Researcher: The target is 2-C-methyl-D-erythritol 2,4-cyclodiphosphate synthase from Thermodesulfobacteriota, an enzyme of isoprenoid biosynthesis, and the binder is a 63-residue minibinder.

Target sequence: MNFKVSIGFDLHKLVPGRKLKLCGIEIPFEKGLLGHSDGDVGLHALIDAMLSASGLPDIGTIFSDKDPQYKDIDSIKLLEKTLELVEKKGFKISQIDLTFICDKPKLSPFYEKMKNLLSEKLKIDPSNIGIKAKTTEGLMESLQIEAIACFCLVVLTK

Starting binder: DFAELVRRAIDRQRQLQEQFGENTLEDFLGEDFDDFSFSMTEVLEIDDNGEIKVSSRRRIRRR

Here is the predicted structure of the unmutated complex.
């Protein structure tokens, strides 16, 4: 039995004119995350952790931002494709922990929906999915930076 | 063993979260460029000698 633990981190800027999607869930807010896809920083951190642990190229290489088929694509579709590649490598996902760094908006009302969707897509029990958030306690405001980040810890078995 | 692997990964993630702050944000978002995203990964696994191996990747992505 081979075990790997992978830590992913992703950071995207908030900009006007985009929808805010986190872990596949649309969050009501005045700005969204910048990216070639839908900019879902939670799914991107998760996808990168899965790819890296499986010895695969990073998200930006596999799902090139120069390929028009991925423009504004729903990152859930990228997660589905990633799971296929990871399973083809012989890995199973056993546990996921997500920690958002997000000053606004408040994410806790959406945790249950996020967990349920991830559970469905990854075929793991919601009790093996942790989601929480922290703020920067004013740091981003003082630096005039608007962004959301996510740390993702994934346990994989082969 | 597996429990030690997970413990070290959790400790490593905590260290990374503690280091996340002014230097990280300023280096990637605030001073030189406003048109990119940042990502990194670390993988912890047990190698052929039974020791924990760490490997990492970093990427700055631009529109």
């Amino acid at each position: 039995m081979n075990f790997k633990v992978s830590i992913g981190f992703d950071l995207h800027k908030l900009v006007p004119g985009r929808k805010l999607k986190l872990c596949g869930i649309e969050i009501p807010f005045e700005k969204g995350l910048l990216g070639h896809s839908d900019g879902d920083v939670g799914l991107h951190a998760l996808i990168d952790a899965m790819l890296s642990a499986s010895g695969l190229p990073d998200i930006g290489t596999i799902f090139s931002d120069k390929d028009p088929q991925y423009k504004d694509i729903d990152s859930i579709k990228l997660l589905e494709k990633t799971l296929e590649l990871v399973e083809k490598k012989g890995f199973k996902i056993s546990q996921i922990d997500l920690t958002f760094i997000c000053d606004k908006p408040k994410l806790s009302p959406f945790y249950e929906k996020m967990k349920n969707l991830l559970s469905e897509k990854l075929k793991i029990d919601p009790s093996n999915i942790g989601i929480k958030a922290k703020t920067t306690e004013g740091l981003m405001e003082s630096l005039q930076i608007e962004a959301i980040a996510c740390f993702c810890l994934v346990v994989l078995t082969k | 063993d597996f429990a030690e692997l997970v413990r070290r990964a959790i400790d490593r993630q905590r260290q990374l979260q503690e280091q996340f702050g002014e230097n990280t944000l300023e280096d990637f978002l605030g001073e030189d460029f406003d048109d990119f995203s940042f990502s990194m990964t670390e993988v912890l696994e047990i190698d052929d000698n039974g020791e924990i191996k760490v490997s990492s990747r970093r990427r700055i992505r631009r529109r």

What is the site like?

Modeller: The binder's first strand pairs with a target strand running from Val5 to Leu11. Its two helices cover hydrophobic target residues, including Phe3, Ile7, Phe9, Leu11 and Phe151, while arginines on its second strand face the target's acidic Asp10, Asp48 and Asp58. All structures and outcomes here are computed predictions, and none is measured in an assay.

Researcher: Each design is compared with the reference, the best so far, initially the starting binder. What does asparagine in place of Gln17 do?

Modeller: It is predicted to be deleterious. Gln17, on the binder's first helix, rests against the target's Phe151. Asparagine is one carbon shorter and may not reach as well, but the design cannot be placed reliably on the target, so its contacts are unknown.

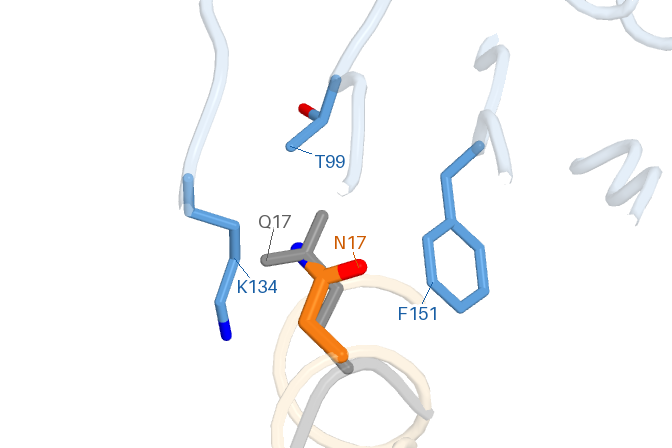
Asparagine in place of Gln17 beside the target's Thr99, Lys134 and Phe151, with the old side chain gray, the new one orange and target residues blue. Only one of the repeated predictions is pictured each time, with dashes for its possible hydrogen bonds; the discussion ignores those that don't recur across predictions.

Researcher: And glutamine in place of Phe36, on the first strand?

Modeller: That is predicted to be neutral, so the reference stays. The ring only grazes the target's Lys13, and glutamine likewise brushes Leu11, Lys13 and Leu34. In this pose there seems to be little to lose.

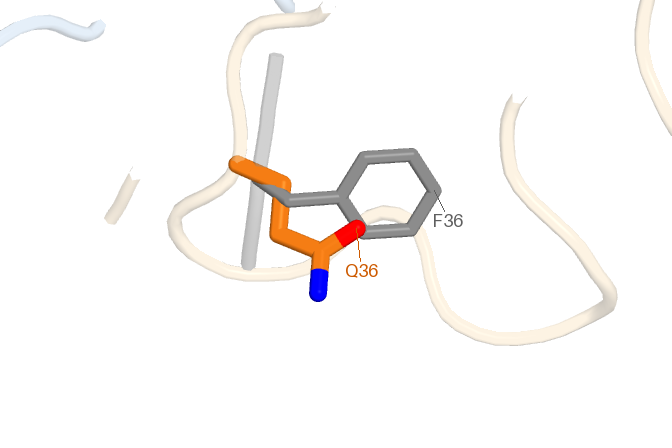
Glutamine in place of Phe36, with no target residue near enough to draw.

Researcher: What about alanine in place of Val43?

Modeller: The swap is predicted to be deleterious. Val43, on the first strand, fits against the target's Lys4, Ser52 and Ala53, whereas the alanine design has no dependable binding geometry. Alanine fills less space and favors strands less, and either could matter.

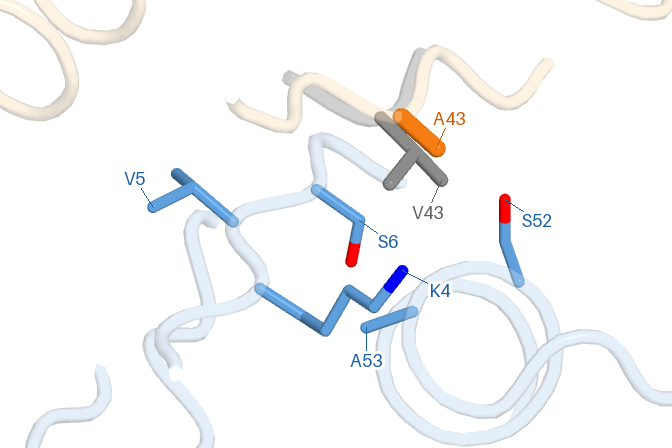
Alanine in place of Val43, with the target's Lys4, Val5, Ser6, Ser52 and Ala53.

Researcher: How does aspartate in place of Leu16 fare?

Modeller: It is predicted to be deleterious. From the first helix, Leu16 leans on the target's Phe151. The new design's placement is uncertain, but a charge probably suits that aromatic surface poorly, and aspartate also tends to weaken helices.

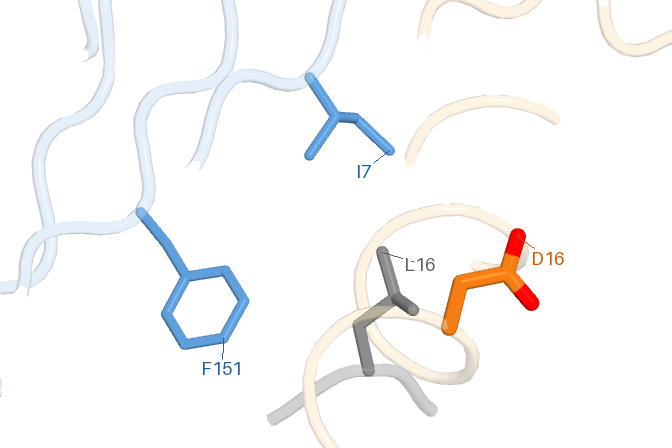
Aspartate in place of Leu16, laid onto the earlier pose beside the target's Ile7 and Phe151.

Researcher: Take valine in place of Phe38 together with phenylalanine in place of Leu44.

Modeller: The pair is predicted to be beneficial and becomes the reference. Both sit on the first strand and keep their backbone hydrogen bonds, to the target's Leu11 and Val5 respectively. Val38 gives up the old ring's contacts with Phe9 and Leu11, while Phe44 adds hydrophobic contact with Val5 and Ile7. The binder's Phe36 also gains backbone pairing with the target's Lys13. Neither swap can be credited alone.

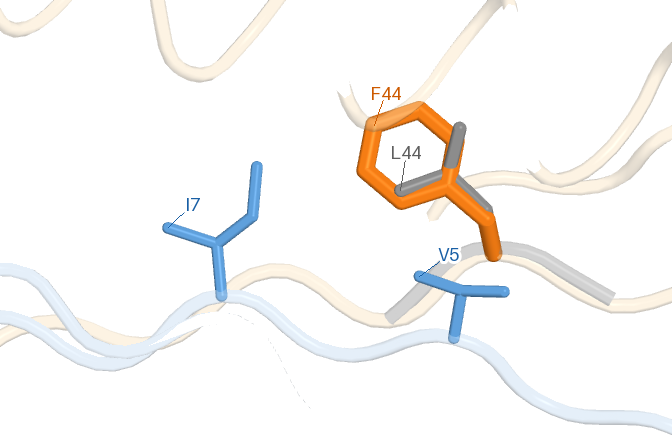
Phenylalanine in place of Leu44, with the target's Val5 and Ile7.

Researcher: What happens with asparagine in place of Asp35?

Modeller: This is predicted to be strongly beneficial, and it is carried forward. Asp35, at the start of the first strand, hardly meets the target's Lys13, while Asn35 hydrogen-bonds to it through its own backbone. The binder's Phe20, Leu25 and Phe28 also find new hydrophobic contacts. Removing a charge from this acidic stretch of the binder may help it settle, since the new bond does not involve the asparagine side chain.

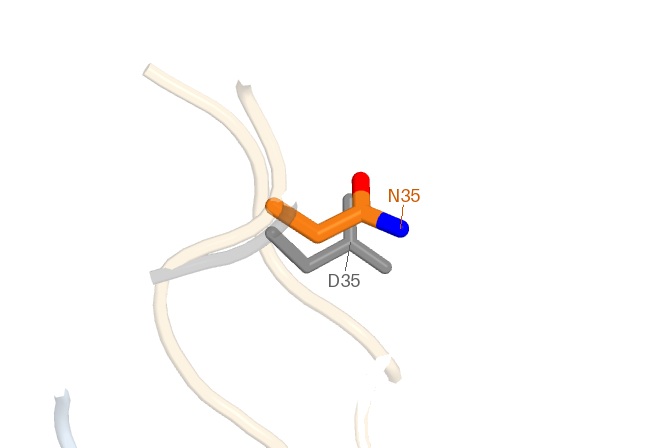
Asparagine in place of Asp35, with no target residue close enough to show.

Researcher: And arginine in place of Ile10, with valine in place of Arg61?

Modeller: Together they are predicted to be strongly deleterious. Ile10, on the first helix, only skims the target's Leu153, and Arg10 forms a salt bridge with its Asp97. On the second strand, however, Arg61's hydrogen bonds to the target's His12 and His44 disappear, and valine makes no lasting contact. The new bridge does not rescue the design, though the blame cannot be divided.

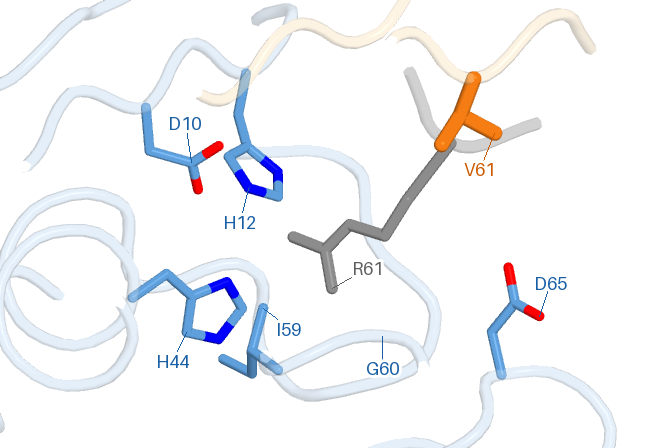
Valine in place of Arg61, with the target's Asp10, His12, His44 and Asp65.

Researcher: How about isoleucine in place of Phe28?

Modeller: It is predicted to be neutral and is not kept. Phe28, on the second helix, touches the target's Phe9, Leu11 and Met140, while isoleucine retains only Leu11. The binder's Arg61 also loses its histidine bonds. New contacts, from the binder's Leu25 to the target's Ala147 and from Ser37 to the target's Asp10, may compensate.

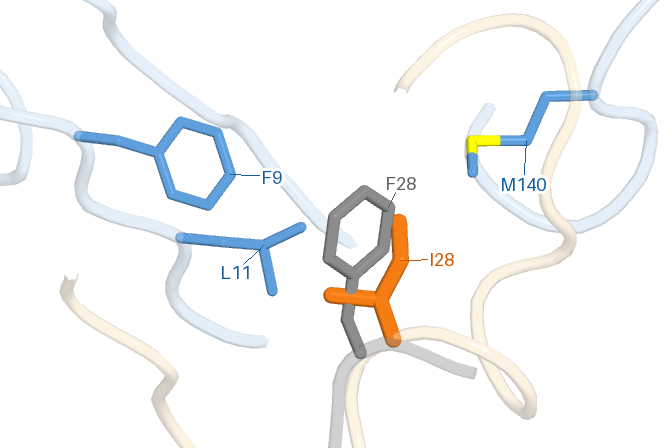
Isoleucine in place of Phe28, with the target's Phe9, Leu11 and Met140.

Researcher: What does glutamate in place of Ser37 do?

Modeller: The swap is predicted to be strongly deleterious. Ser37, on the first strand, hydrogen-bonds to the target's His12 and to the backbone of Leu11. Glutamate still lies against His12 but makes neither bond, and the binder's Phe20 loses several hydrophobic partners. A small hydroxyl seems to fit here better than a long acid.

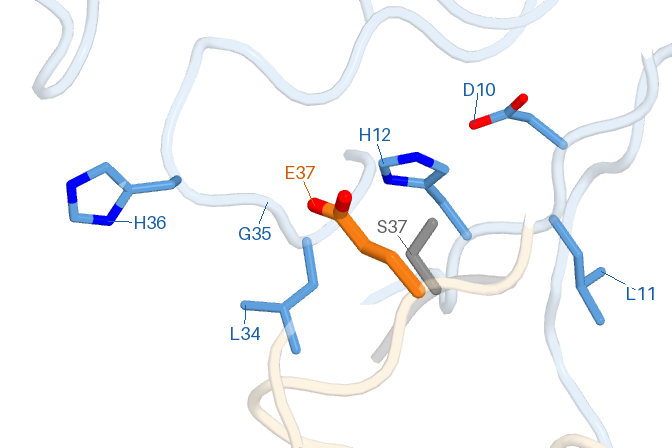
Glutamate in place of Ser37, with the target's Asp10, Leu11, His12 and His36.

Researcher: And leucine in place of Gln13?

Modeller: That is predicted to be beneficial, giving a new reference. Both side chains reach from the first helix to the target's Ile7, Phe151 and Leu153. Those partners are all nonpolar, so leucine plausibly covers them without the cost of burying an amide. The gain comes even though the binder's Arg61 loses its bonds to the target's His12 and His44.

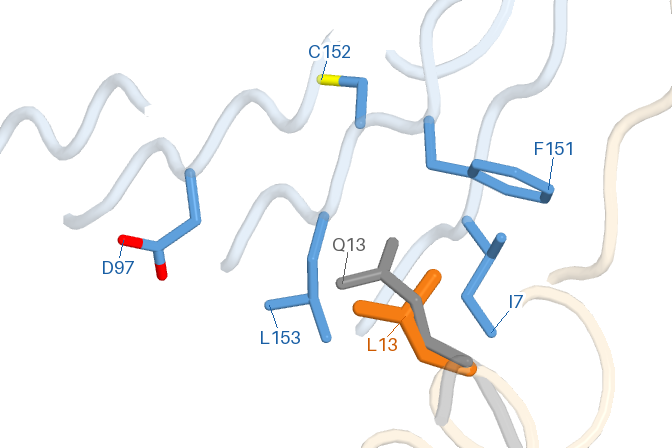
Leucine in place of Gln13, with the target's Ile7, Phe151 and Leu153.

Researcher: With Leu13 present, what comes of glutamate in place of Ser37?

Modeller: Again it is predicted to be strongly deleterious. Serine's hydrogen bonds to the target's Leu11 and His12 vanish, and glutamate, still touching His12, now sits near the target's Asp10. Repulsion between those acids probably adds to the cost.

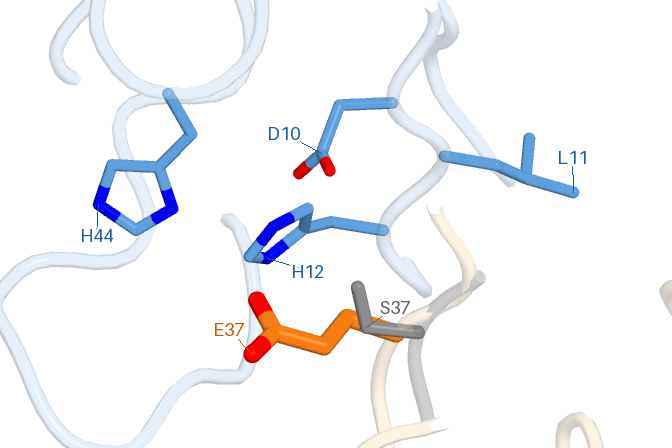
Glutamate in place of Ser37, with the target's Asp10, Leu11, His12 and His44.

Researcher: What about leucine in place of Phe2?

Modeller: It is predicted to be deleterious. At the start of the first helix, Phe2 spans the target's Phe3 and Val155, whereas leucine reaches only Phe3. The larger ring apparently covers this patch better.

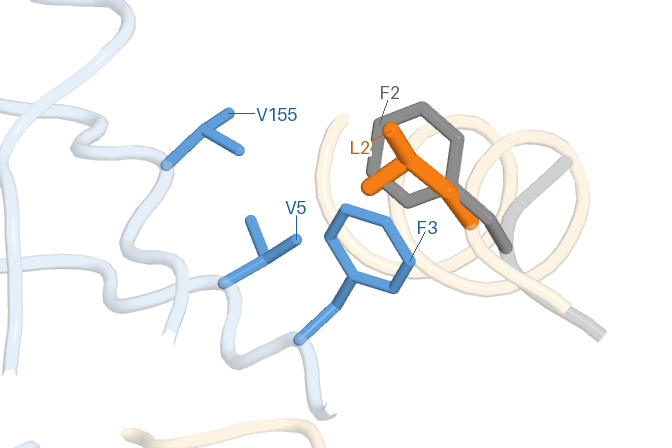
Leucine in place of Phe2, with the target's Phe3, Val5 and Val155.

Researcher: Consider tyrosine in place of Phe36, plus threonine in place of Arg62.

Modeller: The combination is predicted to be strongly deleterious. In this reference, Phe36 lies against the target's His12, Leu34, Gly35 and His36 and pairs with Lys13, while the backbone of Arg62, on the second strand, bonds to that same His36. Neither replacement holds a consistent contact. Either could be responsible, and glutamine was tolerated at position 36 when the ring there was scarcely engaged.

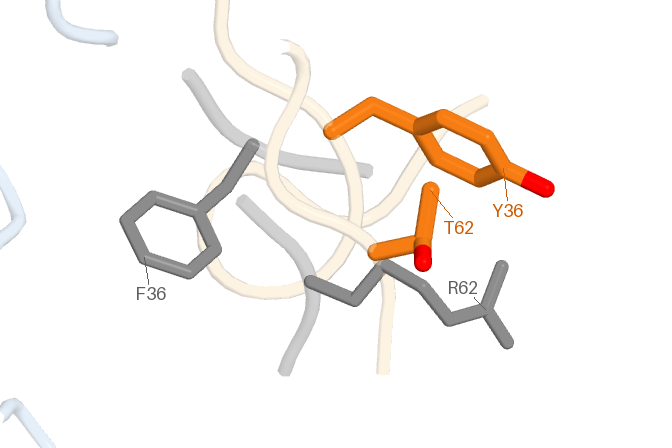
Tyrosine in place of Phe36 and threonine in place of Arg62, with the old binder laid onto the new pose and no target residue near enough to draw.

Researcher: And glutamate in place of Ser37 alongside threonine in place of Ser39?

Modeller: This design is predicted to be strongly deleterious. Glu37 keeps contact with the target's His12 but lacks serine's hydrogen bonds. Further along the strand, Thr39 trades a hydrogen bond to the target's Asp48 for contact with Asp10. Glutamate alone already does comparable harm, so threonine's own effect is unclear.

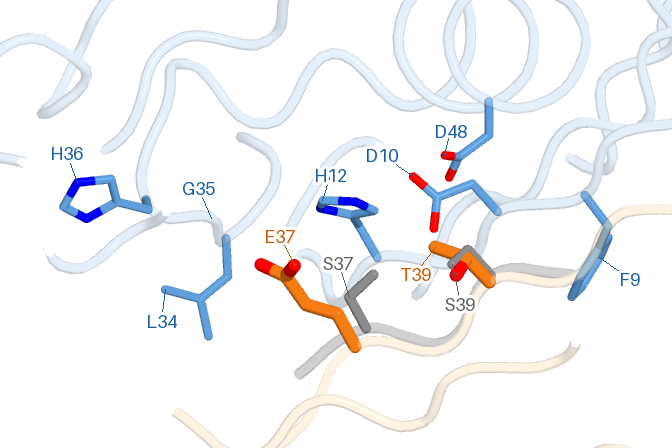
Glutamate in place of Ser37 and threonine in place of Ser39, with the target's Asp10, His12 and Asp48.

Researcher: How do phenylalanine in place of Leu25 and methionine in place of Leu29 fare?

Modeller: These second-helix swaps are together predicted to be deleterious. Phe25 keeps the target's Leu11 and adds Thr136, Leu139, Met140, Leu143 and Ile145, but loses a backbone bond to Ser142. Met29 leaves Leu11 and Lys13 for Ile145. Meanwhile the binder's Phe20 and Phe28 lose the target's Leu143 and Met140 respectively, so the added bulk may simply displace its neighbors.

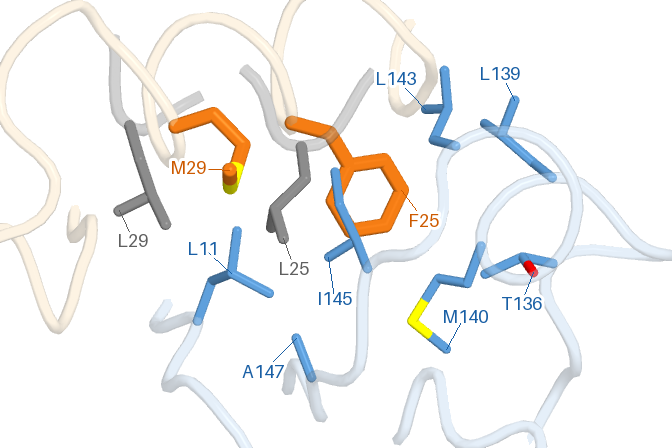
Phenylalanine in place of Leu25 and methionine in place of Leu29, with the target's Leu11, Met140, Leu143 and Ile145.

Researcher: What does methionine in place of Gln17 do?

Modeller: It is predicted to be deleterious. Methionine keeps the contact with the target's Phe151 and adds Thr99, so the local contacts do not explain the result. Since asparagine also fares worse, glutamine's combination of length and polarity may matter.

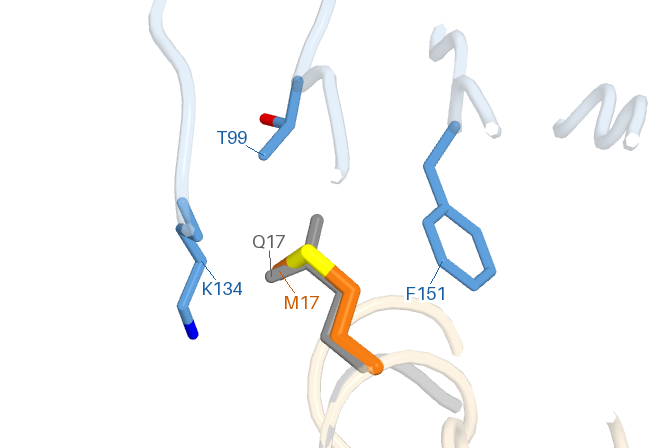
Methionine in place of Gln17, with the target's Thr99, Lys134 and Phe151.

Researcher: And glutamate in place of Asp34?

Modeller: That is predicted to be deleterious. Asp34, in the loop before the first strand, has no persistent partner on the target, and glutamate merely brushes its Lys13. Hydrophobic contacts shift around the binder's Phe20 and Leu25, but the cause is not evident.

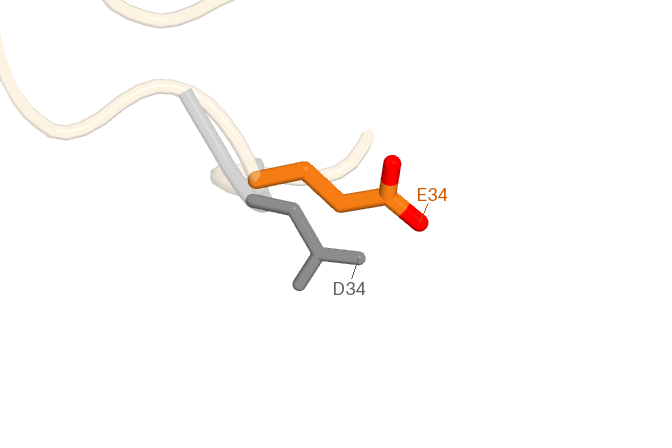
Glutamate in place of Asp34, with no target residue within drawing range.

Researcher: What about methionine in place of Arg61?

Modeller: The swap is predicted to be strongly deleterious. In this reference, Arg61 forms a salt bridge with the target's Asp65, while methionine only grazes Gly60. Arginine's partners vary between designs, but this result and the one with valine suggest that the polar, acidic surroundings favor a positive charge.

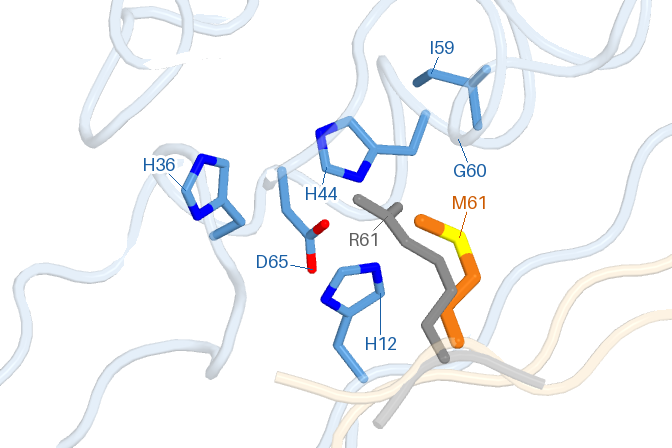
Methionine in place of Arg61, with the target's His12, His44, Gly60 and Asp65.

Researcher: Which design is best overall?

Modeller: The one carrying Leu13, Asn35, Val38 and Phe44. Together these swaps are predicted to be strongly beneficial relative to the start, and the interface is modelled with confidence.

Final binder: DFAELVRRAIDRLRQLQEQFGENTLEDFLGEDFDNFSVSMTEVFEIDDNGEIKVSSRRRIRRR

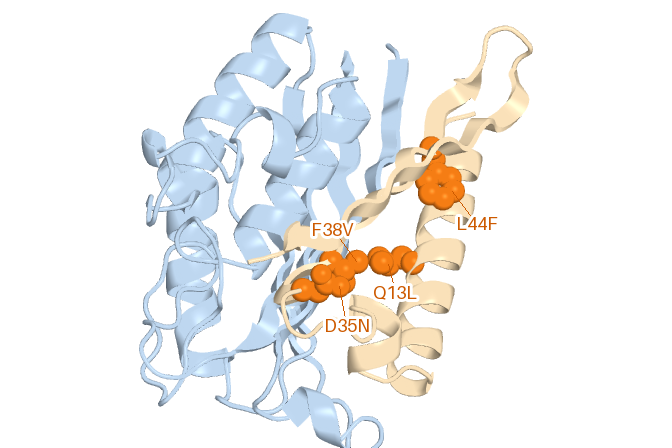
The whole final complex, with the target pale blue, the binder pale orange and side chains that differ from the start as orange spheres.

Researcher: So what does this target want from a binder?

Modeller: The predictions favor a strand paired with the target's backbone from Val5 to Lys13, through binder positions 36, 38, 40, 42 and 44. Along it, they favor a small hydrogen-bonding serine at 37, valine over alanine at 43, and neutral asparagine just before the pairing, at 35. Val38 and Phe44 are supported only as a pair.

Over the target's hydrophobic face, they favor the binder's Phe2, Leu13 and Leu16, with polar Gln17 alongside. The binder's Phe20 also makes broad contact there, though no swap tests it, and position 28 accepts either phenylalanine or isoleucine. On the acidic side, they favor arginine at binder position 61, with Arg57 and Arg59 also making polar contacts.

They argue against acids at binder positions 16 and 37, smaller side chains at 2 and 43, a nonpolar residue at 61, and enlarging 25 while also changing 29. Extra contacts at a swapped position do not by themselves improve predicted binding.